The binder in this exercise, a nanobody (VHH), covers one face of a winged helix-turn-helix domain. The target is the ArnR1-like winged helix-turn-helix domain-containing protein from Candidatus Bathyarchaeota archaeon. The covered face combines a helix running from Trp37 to Gln50, strand residues Glu54 to Met57, and Arg66 on a neighbouring strand. It offers greasy patches (Val48, Val55, Met57) beside charged groups (Glu49, Glu54, Lys65, Arg66). All structures and binding effects described here are computed predictions; none has been measured in a laboratory.

Target sequence: MMSPRRSQLEIRLNILSAVRDGVDKPTRIMYAANMSWKPVQRILSHLVEQGLLEVRMNTESRQSKRLYVLTDKGANVIDYFEKAKEILSLEEVYAGD

Starting nanobody, the first reference: QVQLQESGGGLVQAGGSLRLSCAASGTITRFHVMGWYRQAPGKEREFVATIIRRGYTSYADSVKGRFTISRDNAKNTVYLQMNSLKPEDTAVYYCAVIDLIPRNPDDPYDYWGQGTQVTVSS

In silico complex, binder last:
């Protein structure tokens, strides 16, 4: 069975949702998104530039590590798309009856 | 690589103000974040504020409304305006740069200054 390719919007929403759920380290985001490091790094930098994520130094480590944090703007984007999906799914359910 | 030099620290009475500066020299990619962290005696270094090149800012809850981060992109310099200072703000303040996409894979992702002491007397 072939897996469909994810859209760029779907990938970004998946990353934002993972960060909302506490997946804040870059390597863990890479695994949650099921992507290699280079494309994930590029997406994360753009999400920071768009104000959807913040990046901070992990001050609990002897070596510098960075953490990603969801902004209020990023949370609103997730909420908007989740609400739209619910509306579309409800219409499809009634129409299929 | 990147070198960071903080200045502007000192002794000030509670309710007073200070302005910290941090000049970055060397090669910085355009995908970076500049920020301030602080470490009080006996405590872990903690986040204070960050700013990206486009000007989006983020602040720790403990400093919101009192501290303002800004930057001069032409000088690669970040500033921290600290108003309404409290004794709890006493710490060594560190400038930091986080390189989001280092040009070479072996380049560091993070750079730290040497720190500047801020002391707020009651």
């Amino acid at each position: 069975m072939m897996s469909p390719r994810r859209s760029q919007l779907e990938i970004r929403l998946n990353i934002l949702s993972a960060v909302r759920d506490g997946v804040d380290k870059p390597t863990r985001i890479m695994y949650a998104a099921n992507m290699s490091w280079k494309p994930v790094q590029r997406i994360l930098s753009h999400l920071v530039e768009q104000g959807l994520l913040e990046v901070r130094m992990n001050t609990e480590s002897r070596q510098s590590k960075r953490l990603y944090v969801l902004t209020d703007k990023g949370a609103n984007v997730i909420d908007y798309f989740e609400k739209a999906k619910e509306i579309l799914s409800l219409e499809e359910v009634y129409a299929g009856d | 690589q990147v070198q960071l030099q903080e200045s502007g620290g000192g002794l000030v009475q509670a309710g007073g103000s200070l302005r910290l500066s941090c000049a970055a020299s060397g090669t910085i990619t355009r995908f970076h974040v500049m920020g301030w962290y602080r470490q009080a005696p006996g405590k872990e270094r903690e986040f204070v504020a960050t700013i990206i090149r486009r000007g989006y800012t983020s602040y720790a809850d403990s400093v919101k409304g009192r501290f303002t981060i800004s930057r001069d992109n032409a000088k690669n310099t970040v500033y921290l305006q600290m108003n309404s200072l409290k004794p709890e703000d006493t710490a060594v303040y560190y400038c930091a740069v986080i390189d989001l996409i280092p040009r070479n894979p072996d380049d560091p992702y993070d750079y730290w200054g040497q720190g500047t002491q801020v002391t707020v007397s009651s």

Each candidate below is compared with the reference of the moment, which changes only when a candidate is predicted to do better.

## Candidate 1

Problem: Tyr56, in the binder's CDR2, becomes phenylalanine. The substitution Tyr56Phe keeps the ring and removes the hydroxyl. Does the hydroxyl matter?

Solution: Tyr56Phe is expected to leave affinity about unchanged, so the starting design remains the reference. Tyr56 lies against target residues Glu49, Gln50 and Gly51; Phe56 keeps the last two. The hydroxyl makes no listed hydrogen bond in the reference, which probably explains why losing it costs little.

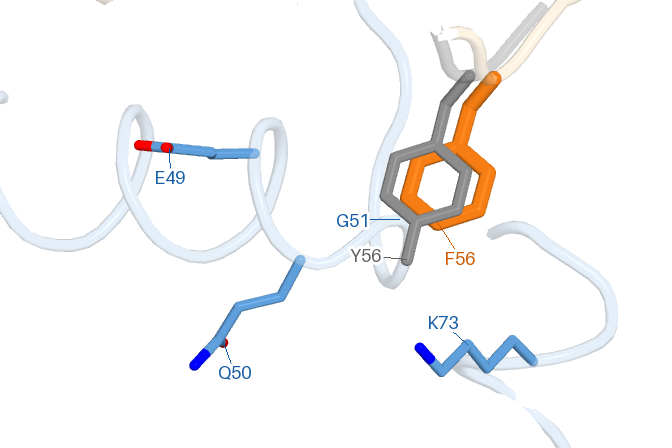
Close-up of Tyr56Phe, with the old side chain in gray, the new one in orange and target residues Glu49, Gln50, Gly51 and Lys73 in blue. Only one of the repeated predictions is pictured each time, with dashes for its possible hydrogen bonds; the discussion ignores those that don't recur across predictions.

## Candidate 2

Problem: Four substitutions arrive together: Arg54His in CDR2, and Ile98Val, Leu100Glu and Tyr109Arg in CDR3. Two of them place a charge where there was none. How does the set fare?

Solution: The set is expected to reduce affinity greatly, and the reference stays. In the reference, Arg54 hydrogen-bonds to the backbone of the target's Glu49, Ile98 packs against Val55, Arg56 and Met57, Leu100 against Ser45, Val48 and Val55, and Tyr109 against Arg66. The model cannot place the new binder reliably, so no new contacts can be read. A charged Glu100 is likely to suit that partly greasy pocket badly, but the blame cannot be divided among the four.

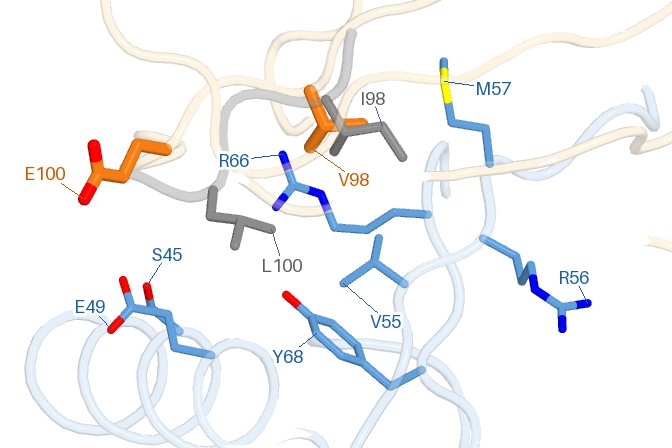
Close-up of Leu100Glu and Ile98Val, with target residues Ser45, Glu49, Val55, Arg56, Met57, Arg66 and Tyr68.

## Candidate 3

Problem: Phe31, in CDR1, becomes arginine. Phe31Arg trades an aromatic ring for a long, positively charged chain. Is that a good exchange here?

Solution: Phe31Arg is expected to enhance affinity, and it becomes the new reference. Phe31 packs on the target's Ser45, whereas Arg31 makes only a slight contact with Glu49. Elsewhere, the binder's Ala96 gains packing on Met57, while Arg54 loses its hydrogen bond to the Glu49 backbone. A positive charge near the acidic Glu49 is a plausible reason for the gain.

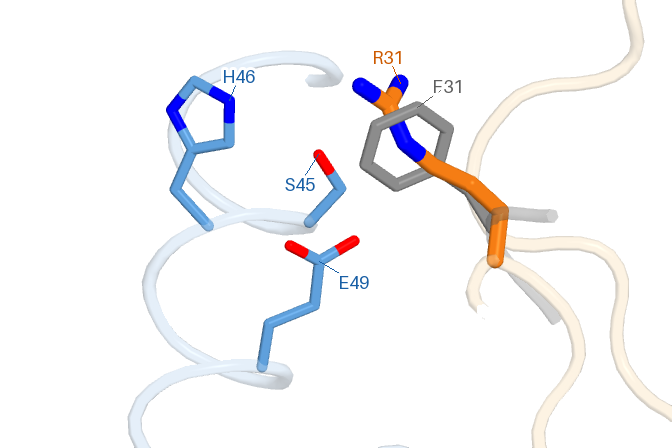
Close-up of Phe31Arg, with target residues Ser45, His46 and Glu49.

## Candidate 4

Problem: Ser58, in CDR2, becomes asparagine. Ser58Asn keeps the position polar but makes the side chain larger. What does the added size do?

Solution: On its own, Ser58Asn is expected to reduce affinity, so the design carrying Arg31 stays the reference. Both Ser58 and Asn58 hydrogen-bond to the target's Glu54 and pack against it, and the binder's Arg30 even gains a contact with Glu49. The contacts do not explain the loss.

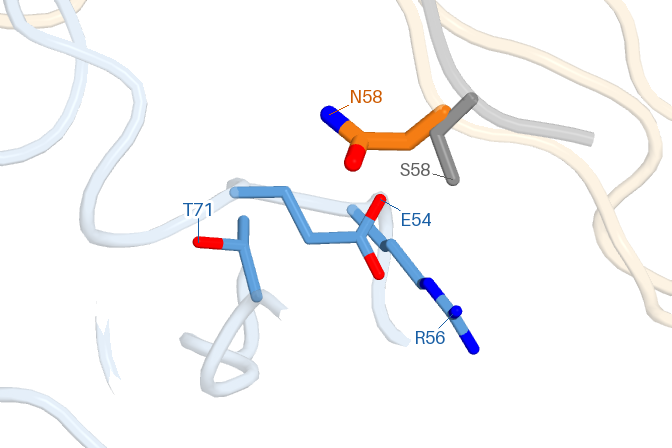
Close-up of Ser58Asn, with target residues Glu54, Arg56 and Thr71.

## Candidate 5

Problem: Ser58Asn returns, now joined by Thr50Asn in CDR2 and by Asp106Val and Asp110Glu in CDR3. Does its new company change the result?

Solution: Together, the four are expected to enhance affinity, and all are carried forward. Thr50 only grazes Glu54 and Val55 of the target, while Asn50 hydrogen-bonds to Glu54 and to the backbone of Val55. Asp110 packs on Met57; Glu110 keeps that contact, adds Lys65 and forms a salt bridge with Arg66. Asn58 still packs on Glu54 but loses its hydrogen bond, and position 106 touches nothing before or after. The new polar and charged pairings may account for the gain, though no single substitution can be credited.

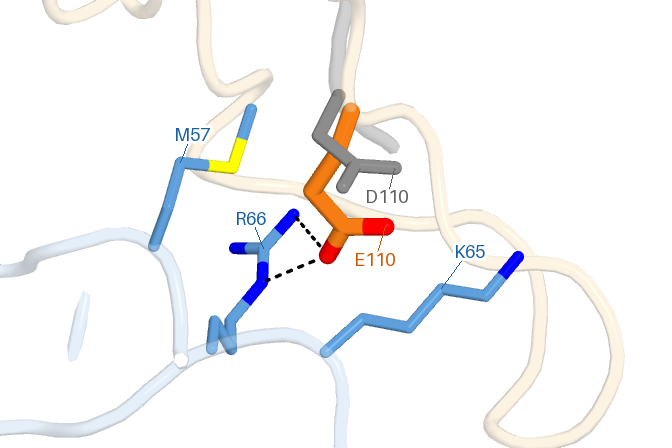
Close-up of Asp110Glu, with target residues Met57, Lys65 and Arg66.

## Candidate 6

Problem: Asn50Leu, Ile52Leu and Tyr56Leu in CDR2 combine with Leu100Phe in CDR3. The set makes CDR2 greasier. Does the target reward that?

Solution: The combination is expected to reduce affinity greatly, and the reference is kept. It gives up the hydrogen bonds of Asn50 to Glu54 and the Val55 backbone, and that of Tyr56 to the target's Lys73. Ile52 had packed on Val48 and Glu49, and Leu100 on Ser45 and Val48. The modelled placement is too uncertain to show what replaces these. Losing polar partners at Asn50 is one likely cost, but the set does not isolate it.

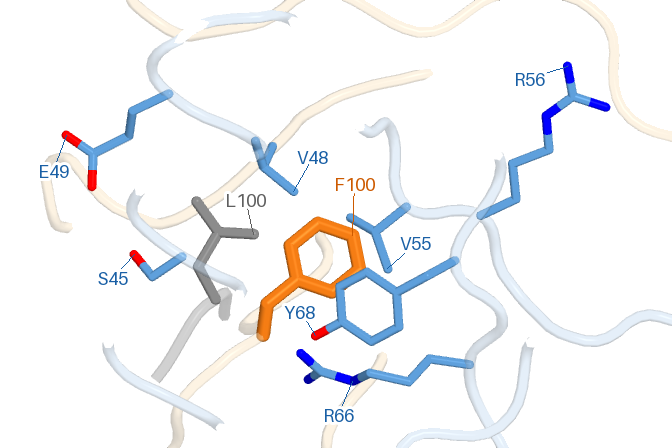
Close-up of Leu100Phe, the variant laid onto the earlier design's pose, with target residues Ser45, Val48, Glu49, Val55, Arg56, Arg66 and Tyr68.

## Candidate 7

Problem: Pro105, in CDR3, becomes glycine. Pro105Gly removes the whole side chain. Is it needed?

Solution: Apparently not much: Pro105Gly is expected to leave affinity roughly where it was, and the reference is unchanged. Pro105 packs on the target's Trp37, and Gly105 makes no lasting contact. That single greasy contact probably contributes little.

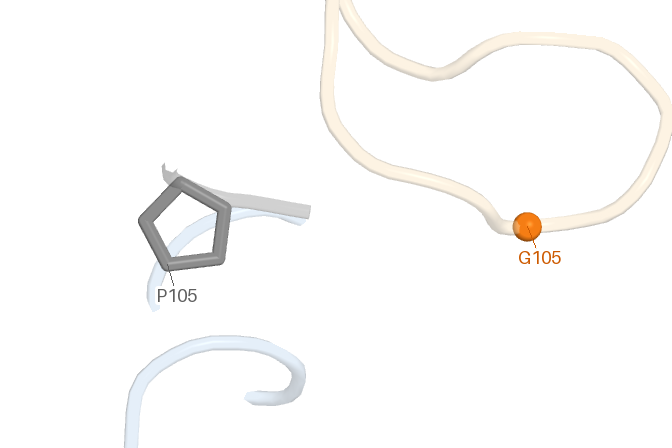
Close-up of Pro105Gly, the old binder laid onto the new pose, with no target residue close enough to be drawn.

## Candidate 8

Problem: Tyr56 is tested again, this time as Tyr56Leu, which removes both ring and hydroxyl. Can CDR2 spare them?

Solution: Tyr56Leu is expected to make little difference to affinity, so the reference holds. Tyr56 packs on Gln50 and Gly51 and hydrogen-bonds to Lys73 of the target; Leu56 only brushes Glu49, Gln50 and Gly51. The binder's Ile52 also loses its contact with Val48. Since Phe56 was tolerated earlier too, neither the hydroxyl nor the ring seems essential here.

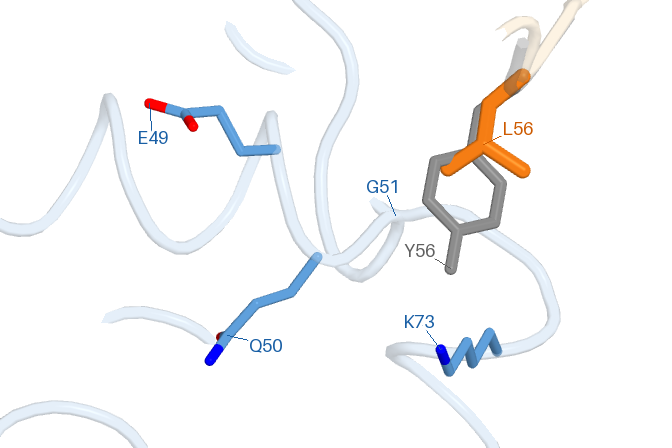
Close-up of Tyr56Leu, with target residues Glu49, Gln50, Gly51 and Lys73.

## Candidate 9

Problem: Pro108, in CDR3, becomes valine. Pro108Val replaces a rigid residue with a more flexible, still greasy one. What follows?

Solution: Pro108Val is expected to enhance affinity and becomes the new reference. Yet Pro108 packs on the target's Lys65, while Val108 has no steady contact. Two hydrogen bonds also vanish, from Arg54 to the Glu49 backbone and from Tyr56 to Lys73. The listed contacts therefore do not account for the gain.

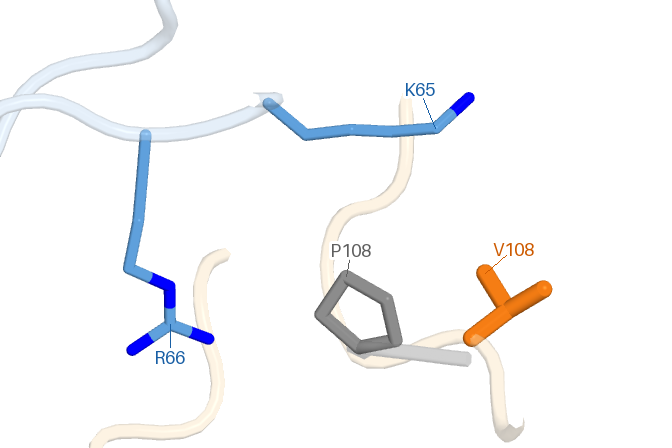
Close-up of Pro108Val, with target residues Lys65 and Arg66.

## Candidate 10

Problem: Thr29, in CDR1, becomes serine. Thr29Ser removes one methyl group and keeps the hydroxyl. Can so small a change matter?

Solution: Thr29Ser is expected to reduce affinity greatly, so the design with Val108 remains the reference. Neither side chain touches the target steadily. At a distance, the binder's Glu110 loses its salt bridge with Arg66, Ile98 shifts its packing from Arg56 to Arg66, and Pro102 leaves Gln41. How the missing methyl would cause this is not clear from the contacts.

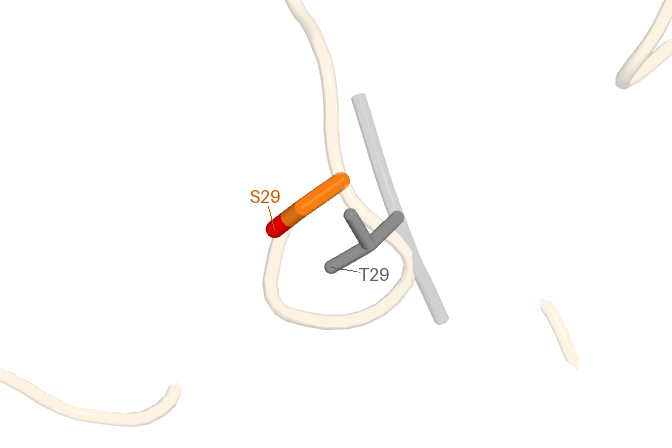
Close-up of Thr29Ser, with no target residue close enough to be drawn.

## Candidate 11

Problem: Glu110, in CDR3, becomes lysine. Glu110Lys reverses the charge. How does the target respond?

Solution: A large reduction in affinity is expected from Glu110Lys, and the reference keeps Glu110. That residue packs on Met57, Lys65 and Arg66 of the target and forms a salt bridge with Arg66; Lys110 holds none of these contacts. Leu100 also loses its packing on Ser45. Repulsion between Lys110 and the target's two positive residues is the likely reason.

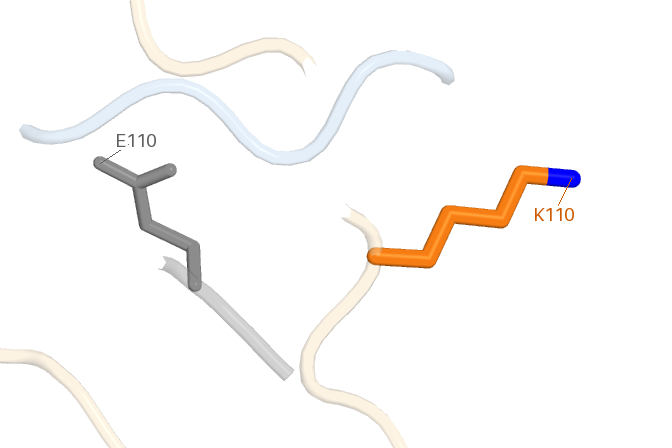
Close-up of Glu110Lys, the old binder laid onto the new pose, with no target residue close enough to be drawn.

## Candidate 12

Problem: Asp99, in CDR3, becomes glutamate. Asp99Glu keeps the charge and lengthens the side chain. Is charge enough?

Solution: It is not, by this prediction: Asp99Glu is expected to reduce affinity greatly, and the reference stands. The backbone of residue 99 hydrogen-bonds to the target's Arg66 in both versions. What disappears is the salt bridge from Glu110 to Arg66 and the packing of Ile52 on Val48. The longer side chain may fit poorly here.

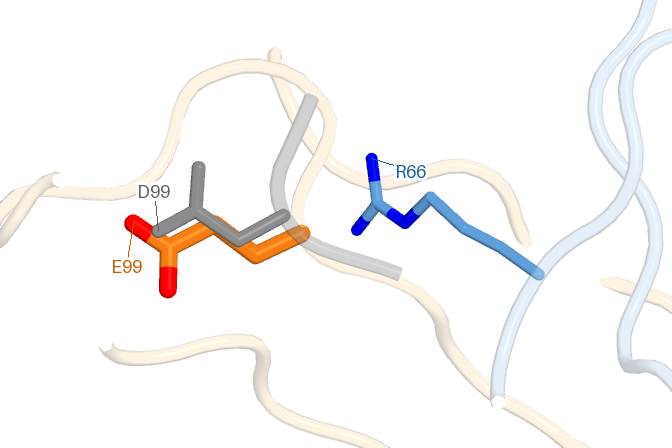
Close-up of Asp99Glu, with target residue Arg66.

## Candidate 13

Problem: Ile52, in CDR2, becomes threonine. Ile52Thr gives a smaller, more polar side chain. Does the position need its grease?

Solution: Ile52Thr is expected to have little effect on affinity, leaving the reference in place. Ile52 packs on Val48 and Glu49 of the target, while Thr52 just grazes Val48. Tyr56 gains packing on Glu49 and a hydrogen bond to Lys73, as Pro102 gives up Trp37 and Arg66. The new polar contacts may offset the lost packing.

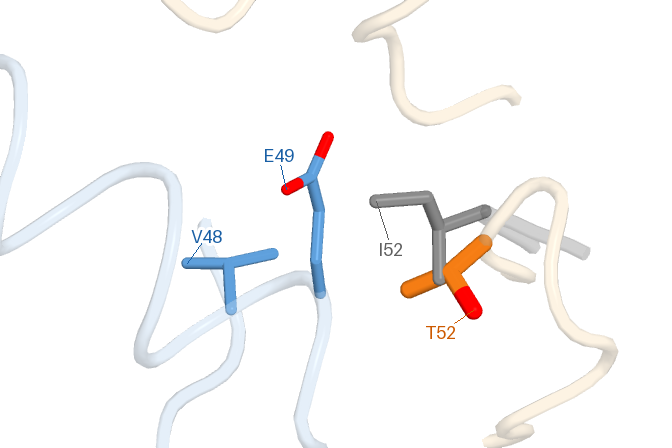
Close-up of Ile52Thr, with target residues Val48 and Glu49.

## Candidate 14

Problem: Arg31Phe in CDR1 restores the original residue, alongside Arg53Trp in CDR2 and Ile101Leu and Arg103Glu in CDR3. Do the aromatic side chains make up for the lost positive charges?

Solution: The group is expected to reduce affinity, and the reference is retained. Arg31 packs on the target's Glu49 and forms a salt bridge with it; Phe31 has no steady contact. Arg53 hydrogen-bonds to the Glu49 backbone, which Trp53 scarcely reaches. Leu101 extends the packing of Ile101 from Ser45 to Gln41 and Arg42, while position 103 contributes almost nothing either way. Lost positive charge near Glu49 is a plausible cause, though the four are not separated.

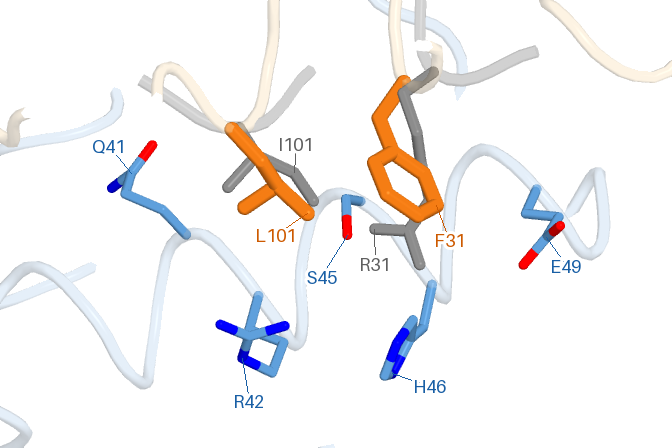
Close-up of Arg31Phe and Ile101Leu, with target residues Gln41, Arg42, Ser45, His46 and Glu49.

## Candidate 15

Problem: Tyr109, in CDR3, becomes isoleucine. Tyr109Ile stays greasy but loses the aromatic ring. Will that do?

Solution: Tyr109Ile is expected to reduce affinity greatly, so Tyr109 stays in the reference. Tyr109 only grazes the target's Arg66, and Ile109 has no steady contact. The wider losses include Leu100 on Ser45 and the salt bridge between Glu110 and Arg66. The large aromatic side chain may matter more than its own slight contact suggests.

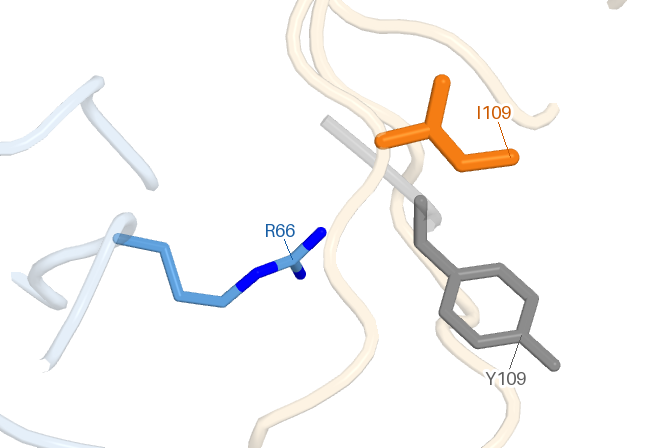
Close-up of Tyr109Ile, with target residue Arg66.

## Candidate 16

Problem: The same position now receives histidine. Tyr109His is aromatic again, but smaller and more polar. Is any ring sufficient?

Solution: Seemingly not, since Tyr109His is also expected to reduce affinity greatly, and the reference does not change. His109 loses the slight touch on Arg66, and Leu100 again leaves Ser45, despite a new backbone hydrogen bond from the binder's Arg103 to Trp37. Tyrosine's size, and not aromaticity alone, may be what counts.

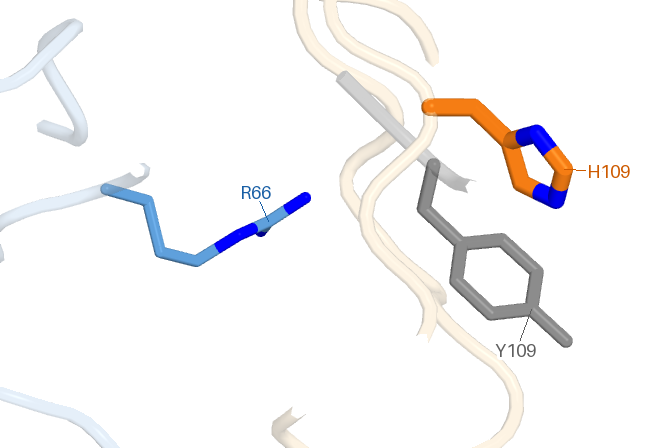
Close-up of Tyr109His, with target residue Arg66.

## Candidate 17

Problem: Ile52Phe in CDR2 joins Leu100Arg, Pro105Asn and Glu110Asp in CDR3. One substitution adds a positive charge, and another shortens an acid. What is the combined effect?

Solution: The combined effect is expected to be a large reduction in affinity, with the reference unaltered. Leu100 packs on Ser45 and Val48 of the target, Ile52 on Val48 and Glu49, Pro105 on Trp37, and Glu110 bridges to Arg66. The variant has no dependable modelled pose, so its contacts are unknown. Charge at position 100 is a likely problem, but not an isolated one.

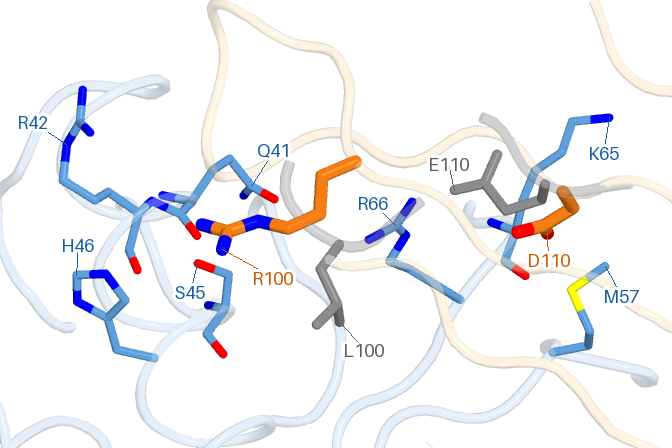
Close-up of Leu100Arg and Glu110Asp, the variant laid onto the earlier design's pose, with target residues Gln41, Arg42, Ser45, His46, Met57, Lys65 and Arg66.

## Candidate 18

Problem: Tyr56Arg in CDR2 comes with Val97Ile, Leu100Asp and Pro105Asp in CDR3. Can this surface accept three new charges?

Solution: The set is expected to reduce affinity greatly, and the reference survives. Tyr56 packs on the target's Gln50 and Gly51, Leu100 on Ser45 and Val48, and Pro105 on Trp37, while Val97 barely meets Met57. Again the model gives no trustworthy placement. Putting a charge in place of greasy Leu100 probably hurts, although the other three changes may share the blame.

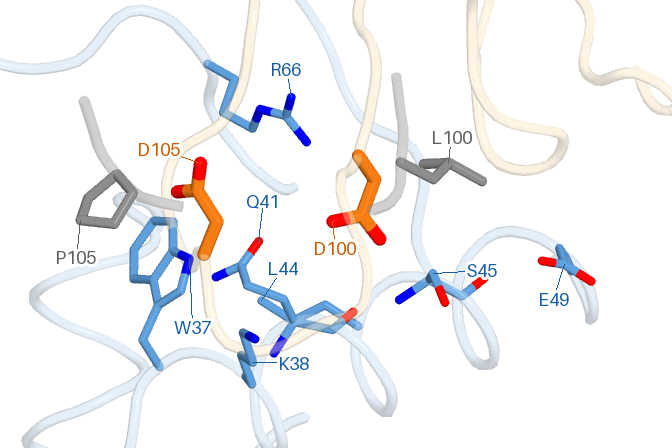
Close-up of Leu100Asp and Pro105Asp, the variant laid onto the earlier design's pose, with target residues Trp37, Lys38, Gln41, Leu44, Ser45, Glu49 and Arg66.

## The final reference

The best design overall is the one reached with Pro108Val. It also carries Phe31Arg, Thr50Asn, Ser58Asn, Asp106Val and Asp110Glu, and its predicted affinity is far better than that of the starting nanobody.

Final nanobody: QVQLQESGGGLVQAGGSLRLSCAASGTITRRHVMGWYRQAPGKEREFVANIIRRGYTNYADSVKGRFTISRDNAKNTVYLQMNSLKPEDTAVYYCAVIDLIPRNPVDVYEYWGQGTQVTVSS

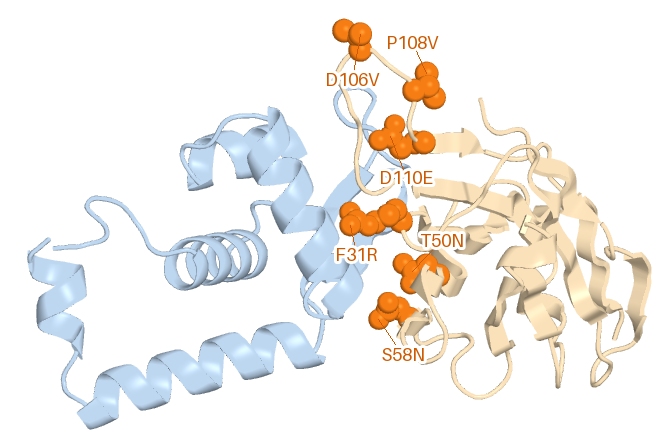
The whole final complex, with the target in pale blue, the binder in pale orange and the side chains that differ from the start as orange spheres.

## What this target wants from a binder

The predictions favor matching charge at two places. Near the target's Glu49, a positive side chain at binder position 31 is preferred to phenylalanine. Near Lys65 and Arg66, position 110 should be acidic: lysine there is predicted to be very costly, and glutamate arrived in a successful group, so its own share is unproven.

In CDR3, the predictions favor keeping Tyr109 and Asp99, since each single replacement tried is expected to cost a great deal. Leu100 packs on Ser45 and Val48, and a greasy side chain looks suitable; every replacement failed, but always in company. In CDR2, Asn50 offers polar partners to Glu54 and Val55, again without separate proof. Asn58 looks unfavorable alone but acceptable within its successful group.

Some contacts appear dispensable. Tyr56 tolerates phenylalanine or leucine, Ile52 tolerates threonine, and Pro105 tolerates glycine. Finally, contacts are an incomplete guide: Thr29 touches nothing yet seems worth keeping, and valine at position 108 is favored despite losing a contact.